Mutating a minibinder against a bacterial peptidase A2 domain-containing protein

Target sequence: MPSVDCGFSNGDALVIYGPTLLVDVGFDPNFDPNKKGSVPTTSIQQIHAVVDTGATISCIDKQLAEQLQLPIVDADVDFGGIAGRYKANMHAAQIYIPALDFTQYGSFAGVELISGGQAHFVLIGRTFLAGFQMNYNGTTGKVVISR

Starting binder sequence: SKELKALIAELQKLTKEGASLDEKMDQAEKAAEVAFKTGGPTLMMIAFVNNFDPSDEKVLKKAEEKAKENPGNKVLKLMTPAARISVEQRRASQ

A model of the two together, with the target as the first chain:
């Protein structure tokens, strides 16, 4: 049963950074989600992804998505956010989480994360969490994601 | 920018050649300065991930030193949190 520690040693760090996973990102046209043990070939590895229960879907930094040439599968899609509405392209991609041996794949919005001051390239939303359990301990700073 | 991409390519060359942390961090500082001036923080942060082990405390120490030496460079300031996240998580995963 795979699990990952994605928290910190104290609650203050957890507040500042949020639960953080290391992920690999790319678009492998030969990735087969139905083949047991299939792992996509990725273009960037070991980047930070924050887990955000306030987000419905997962997102990738817009400039990262462009740099990796992740295919655009839908352009100028309207989104609602805390700061109001915005438009983003949807990119085909795989997000591989080595510690869980799990790949989230499909389409992801390209949003301003790094340019907006975030320290992470990827935001992982509730569509990912639906398949997992998350134990979030704000007092210790420990977070465990498992299935 | 062509200038930023050239500086990043030189950093990648230093990594392939096994250059010291000090030499690579000096090159990263040059690239970060250009990234700050040209609005390219994401490209620099990609280069940081590709060329350094952010969980290495020596990397964090050097990134903090560079940020202190140039406190106005917001791209350098992004390198510090990226390294600190990894160091803090390694400490937590004992």
């Amino acid at each position: 049963m795979p699990s990952v520690d994605c928290g910190f040693s104290n609650g203050d760090a957890l507040v500042i950074y949020g639960p953080t996973l290391l992920v690999d990102v790319g678009f492998d046209p030969n990735f087969d989600p139905n083949k047991k043990g299939s792992v996509p070939t990725t273009s960037i590895q070991q980047i930070h992804a924050v887990v955000d229960t306030g987000a419905t879907i997962s997102c990738i930094d817009k400039q990262l998505a462009e740099q990796l040439q992740l295919p655009i599968v839908d352009a100028d899609v309207d989104f609602g956010g805390i700061a109001g509405r915005y438009k983003a392209n949807m990119h085909a991609a795989q997000i591989y989480i080595p510690a869980l041996d799990f790949t989230q794949y499909g389409s992801f919005a390209g949003v301003e994360l790094i340019s907006g001051g975030q320290a992470h390239f990827v935001l992982i939303g509730r569509t990912f969490l639906a398949g997992f359990q998350m134990n979030y301990n704000g007092t210790t700073g420990k977070v465990v994601i498992s299935r | 920018s062509k200038e930023l991409k050239a500086l990043i390519a030189e950093l990648q060359k230093l990594t392939k050649e096994g250059a010291s942390l000090d030499e690579k961090m000096d090159q990263a500082e040059k690239a970060a300065e250009v990234a700050f001036k040209t609005g390219g923080p994401t490209l620099m942060m990609i280069a940081f991930v590709n060329n350094f082990d952010p969980s290495d405390e020596k990397v964090l120490k050097k990134a903090e030193e560079k940020a202190k030496e140039n406190p106005g460079n917001k791209v350098l300031k992004l390198m510090t949190p990226a390294a600190r996240i990894s160091v803090e998580q390694r400490r937590a995963s004992q």

All structures and binding effects described here were computed, and none were measured.

The first mutant combined M45->Q and V49->G in the binder's third helix with E88->D in its fifth. The original residues lay against target F121, I47 and F8, respectively. The set was predicted to destabilize the complex severely, and no reliable binding mode emerged. Loss of nonpolar packing was a plausible cause.

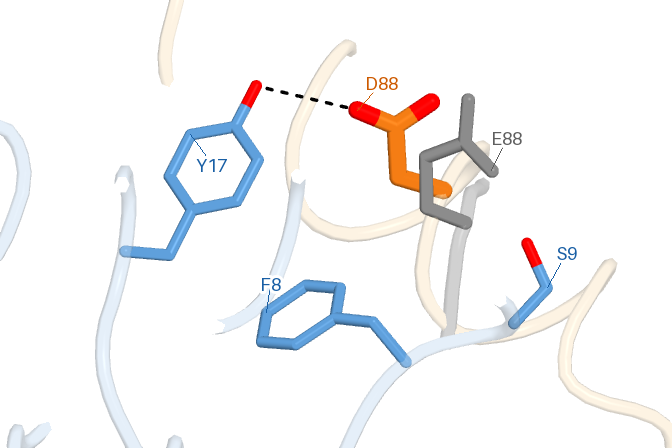
E88->D near target F8, S9 and Y17, with the old side chain gray, the new one orange and target residues blue. Dashes in these pictures mark polar contacts in a single prediction; only those that persist from model to model count as bonds in the text.

Next came M45->S, A82->E and A92->S. Binder M45 touched target F121, A82 grazed H48, and A92 met F8 and S9 while its backbone hydrogen-bonded to K142. The calculation strongly disfavored this mutant and could not place it with confidence. Again, a polar replacement for methionine may have contributed.

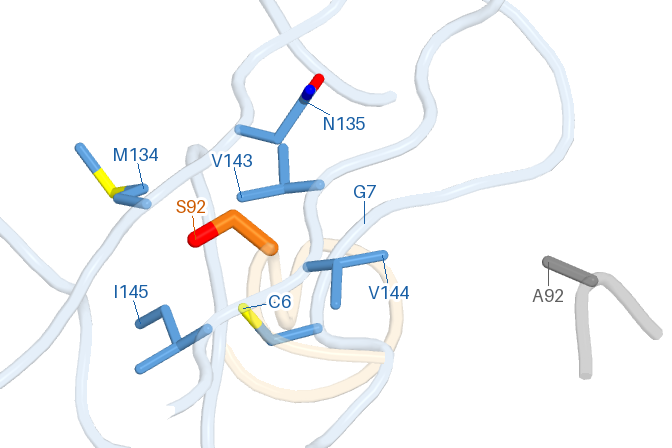
A92->S, laid onto the earlier design's pose, with target C6, G7, M134, N135 and V143 to I145.

I85->V shortened a fifth-helix side chain nestled among target F8, Y17, T20 and H48. Binding was predicted to weaken greatly. With no dependable pose, it was unclear why one methyl group mattered so much in this background.

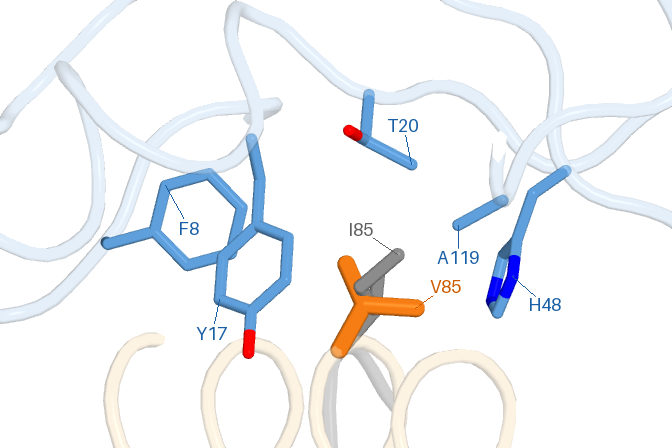
I85->V with target F8, Y17, T20, H48 and A119.

V49->L, Q89->R and A92->V were tried together. Binder V49 touched target I47, Q89 touched F8 and hydrogen-bonded to the backbone of C6, G7 and T20, and A92 contacted F8, S9 and K142. The mutant was predicted to diminish binding. The arginine bonded to the backbone of target D5 and G7 instead, the K142 bond disappeared, and binder I85 left target T20. Glutamine, both a donor and an acceptor, probably suited that exposed backbone better.

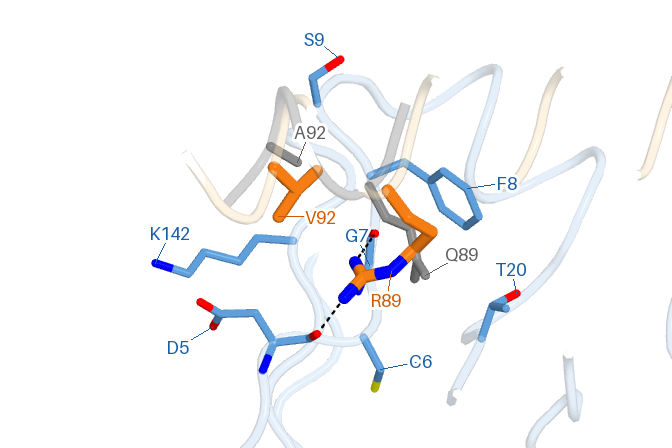
Q89->R and A92->V with target D5 to S9, T20 and K142.

A92->K alone replaced the alanine beside target F8, S9 and K142. The calculation disfavored it. The lysine lay along target D5, G7 and F8 and bonded to the D5 backbone, which apparently did not offset losing the S9 and K142 contacts here.

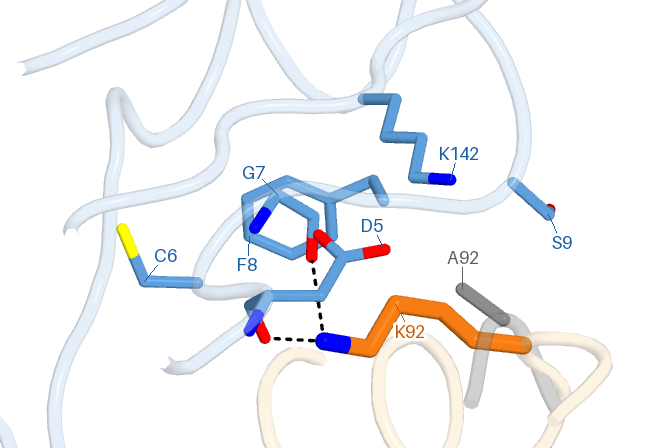
A92->K with target D5 to S9 and K142.

Another mutant carried L43->M, R84->L and A92->V. Binder L43 brushed target Q67, R84 leaned on Y17, and A92 sat by F8, S9 and K142. A large loss of complex stability was predicted. The pose was too uncertain to single out a cause.

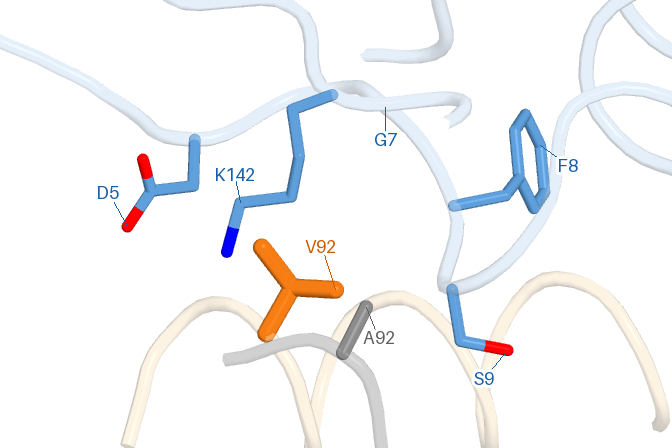
A92->V with target D5, G7, F8, S9 and K142.

T42->I, L43->I and V49->L all fell in the third helix. Binder T42 hydrogen-bonded to target D61 and touched Q63, L64 and F121, while L43 skimmed Q67 and V49 met I47. This combination was heavily disfavored by the calculation and had no settled pose. Isoleucine lacks the hydroxyl that bonded to D61, one possible reason.

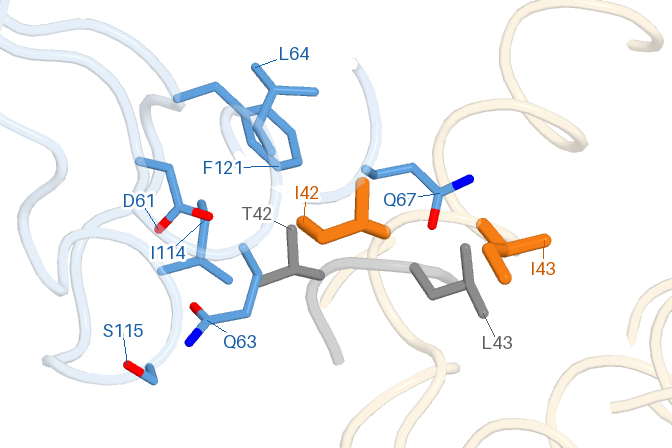
T42->I and L43->I with target D61, Q63, L64, Q67 and F121.

L43->H changed only the leucine at the fringe of target Q67. It was predicted to weaken binding. The histidine packed against Q67 and hydrogen-bonded to it, so the contacts did not explain the loss.

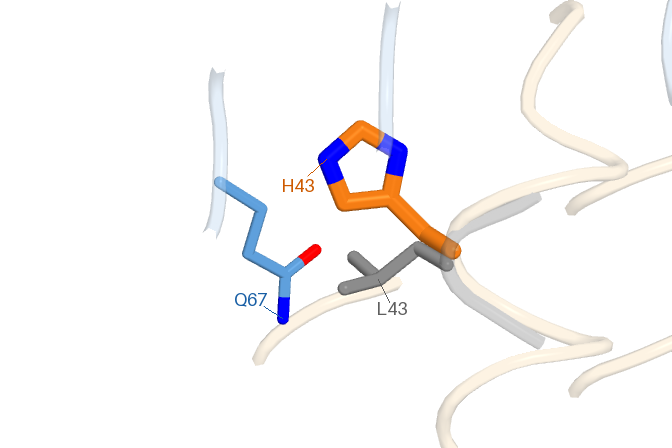
L43->H with target Q67.

T42->K, I46->L and N50->V followed. Binder T42 bonded to target D61, I46 rested on I44, L64, Q67 and F121, and N50 had no persistent partner. Predicted binding diminished sharply, leaving no trustworthy pose. The closely packed sites at 42 and 46 may have resisted a change of shape.

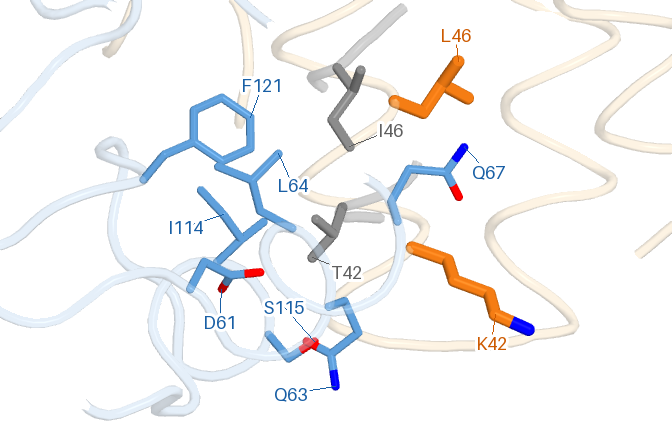
T42->K and I46->L, laid onto the earlier design's pose, with target D61, Q63, L64, Q67 and F121.

A82->S, I85->W and A92->E altered the fifth helix, where A82 grazed target H48, I85 sat among F8, Y17, T20 and H48, and A92 adjoined F8, S9 and K142. The mutant was predicted to destabilize the complex greatly, and its placement was unresolved. Tryptophan may have been too bulky, or glutamate too near target D5.

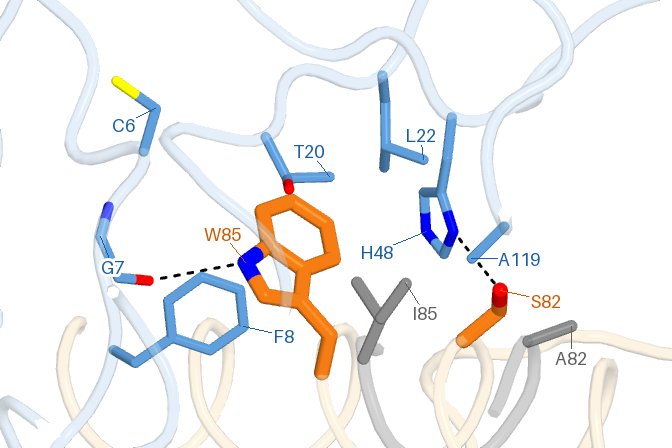
I85->W and A82->S with target F8, T20, L22, H48 and A119.

F36->D, A82->Y and A92->K came next. Binder F36, in the second helix, made no lasting target contact, A82 scarcely reached target H48, and A92 met F8, S9 and K142. The mutant was predicted to strengthen binding greatly and replaced the starting design as the incumbent. The tyrosine packed against target H48, A119 and F121 and hydrogen-bonded to the H48 backbone, while the lysine formed a salt bridge with D5. Binder M45 gained target I114, V49 left I47, and D36 stayed off the interface. Since A92->K alone had been disfavored, tyrosine filling unused space was an attractive explanation, but it was never tested separately.

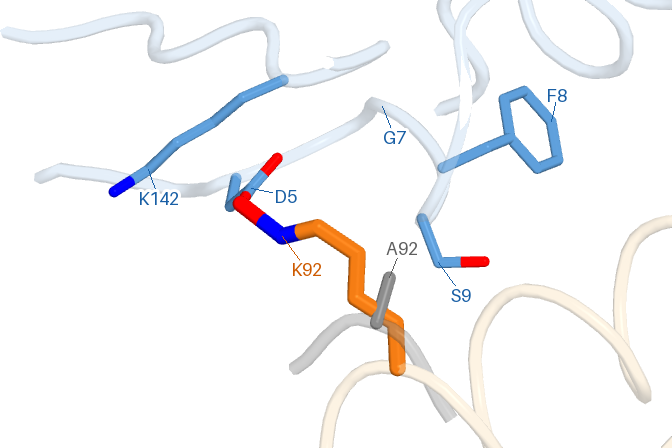
A92->K with target D5, G7, F8, S9 and K142.

On this incumbent, S86->D replaced a serine hydrogen-bonded to target H48. The calculation strongly disfavored the mutation. Aspartate kept a bond to H48 and packed against it, and binder V49 regained target I47. These contacts did not account for the drop, though partly burying a charge may have been costly.

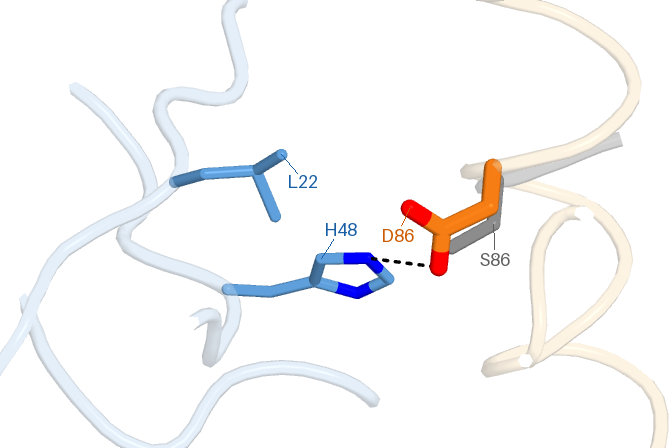
S86->D with target L22 and H48.

P81->W changed a fifth-helix proline that touched target A119. It was predicted to boost binding, and the mutant became the incumbent. Tryptophan spanned target Y17, Q118 and A119, and binder P41 gained target I114, although K92 lost its salt bridge. The larger side chain probably helped by covering more surface.

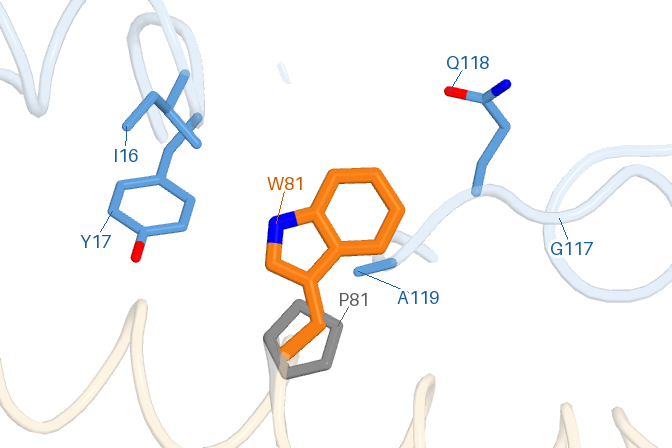
P81->W with target I16, Y17 and G117 to A119.

A28->V, W81->M and I85->A were then combined. Binder A28 lay off the interface, W81 covered target Y17, Q118 and A119, and I85 contacted F8, Y17, T20 and H48. Predicted binding was essentially unchanged, and the incumbent stayed. Methionine retained target Y17 and A119, while A85 kept only Y17. The improved interface apparently depended little on a full-sized residue at 85.

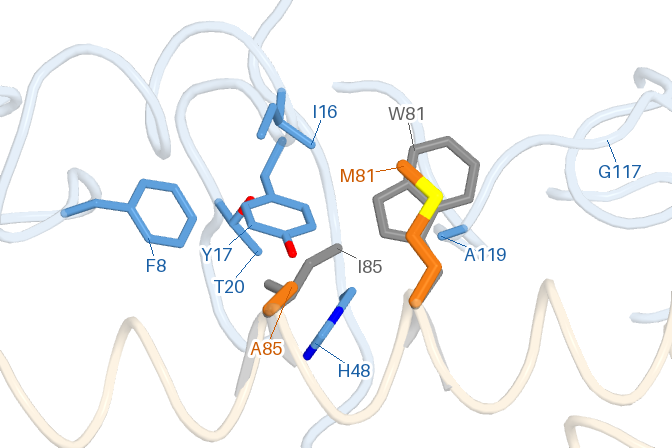
I85->A and W81->M with target F8, Y17, T20, H48 and A119.

The next mutations were P41->S, V49->F and I85->Y. Binder P41 rested on target I114 and S115, V49 on F121, and I85 on F8, Y17, T20 and H48. Together they were predicted to weaken binding substantially. The serine hardly reached target I114, the phenylalanine spread over I44, Q46, I47 and F121, and the tyrosine bonded to the backbone of C6, G7 and T20. Binder T42 and M45 lost target I114, and Y82 traded its backbone bond from H48 to A119. The added rings may have levered the binder out of its fit, despite a restored salt bridge at K92.

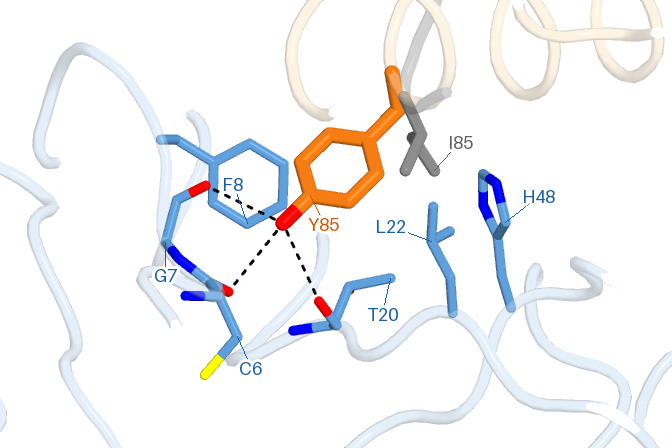
I85->Y, with the old binder laid onto the new pose, beside target C6 to F8, T20, L22 and H48.

L43->V, W81->R and I85->V changed the residues near target Q67, across Y17, Q118 and A119, and among F8, Y17, T20 and H48, respectively. The calculation neither favored nor disfavored the mutant. Arginine touched only target A119 and binder P41 lost target I114, but V85 kept all of isoleucine's partners. The earlier penalty for I85->V therefore seemed to depend on its background.

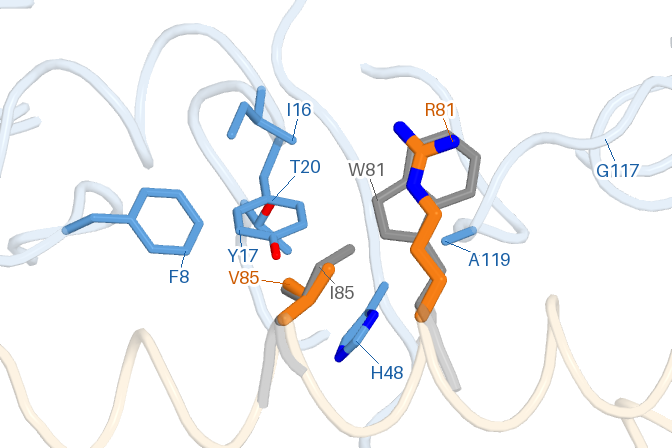
I85->V and W81->R with target F8, Y17, T20, H48 and A119.

L78->Q, W81->M and I85->K replaced residues lying on target G117, on Y17, Q118 and A119, and on F8, Y17, T20 and H48, respectively. The predicted stability of the complex hardly moved. Glutamine bonded to the backbone of target I114 and Q118, and lysine kept the old packing while bonding to T20. These gains may have balanced methionine reaching only A119 and binder P41 and R84 losing target I114 and Y17.

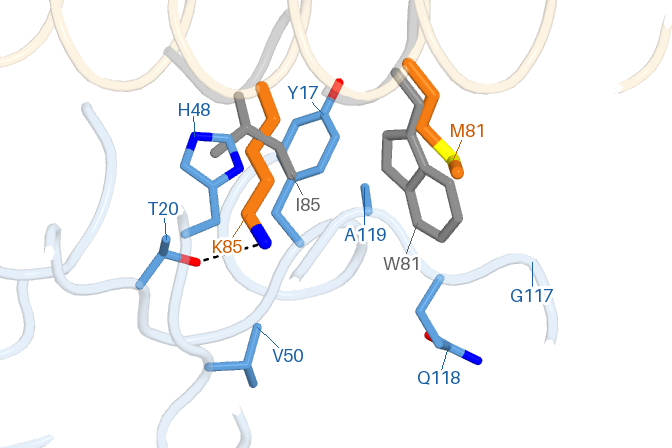
I85->K and W81->M with target Y17, T20, H48 and G117 to A119.

W81->M alone exchanged the tryptophan over target Y17, Q118 and A119. It was predicted to leave binding about the same. Methionine held Y17 and A119, while binder K92 regained its salt bridge with target D5 and left S9. An aromatic ring at 81 thus appeared unnecessary.

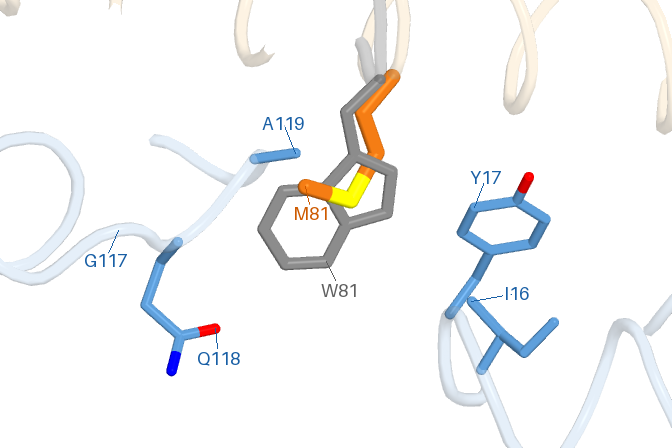
W81->M with target I16, Y17 and G117 to A119.

The best design carried F36->D, P81->W, A82->Y and A92->K. It had a confidently modelled interface and was predicted to bind far more strongly than the start.

Final binder sequence: SKELKALIAELQKLTKEGASLDEKMDQAEKAAEVADKTGGPTLMMIAFVNNFDPSDEKVLKKAEEKAKENPGNKVLKLMTWYARISVEQRRKSQ

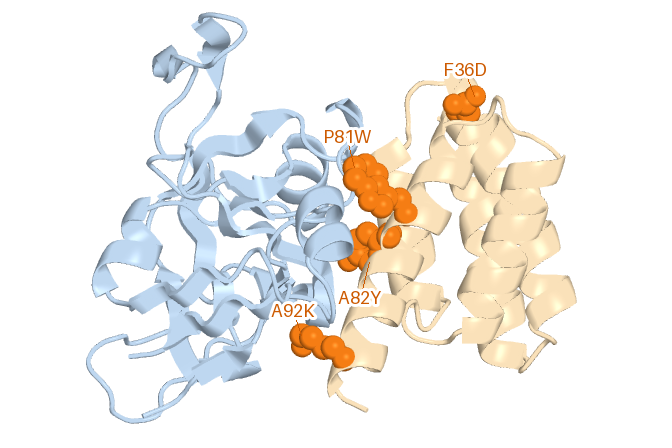
The final complex, with the target pale blue, the binder pale orange and side chains that differ from the start as orange spheres.

Overall, the predictions favored a binder that gripped this target with two helices. On the third, they favored keeping T42 bonded to target D61, with nonpolar P41, M45, I46 and V49 covering target L64, I114 and F121, although these positions were only changed in combinations. On the fifth, they favored tryptophan or methionine at 81 over target Y17 and A119, tyrosine at 82 against H48 and F121, a small neutral serine at 86, and glutamine at 89 for the backbone of C6, G7 and T20. Lysine at 92 was favored only alongside D36 and Y82. In the improved binder, position 85 accepted alanine, valine or lysine together with other mutations. The predictions argued against aspartate at 86 and histidine at 43 and, less certainly, against large rings at 85, polar residues at 45 and loss of the hydroxyl at 42.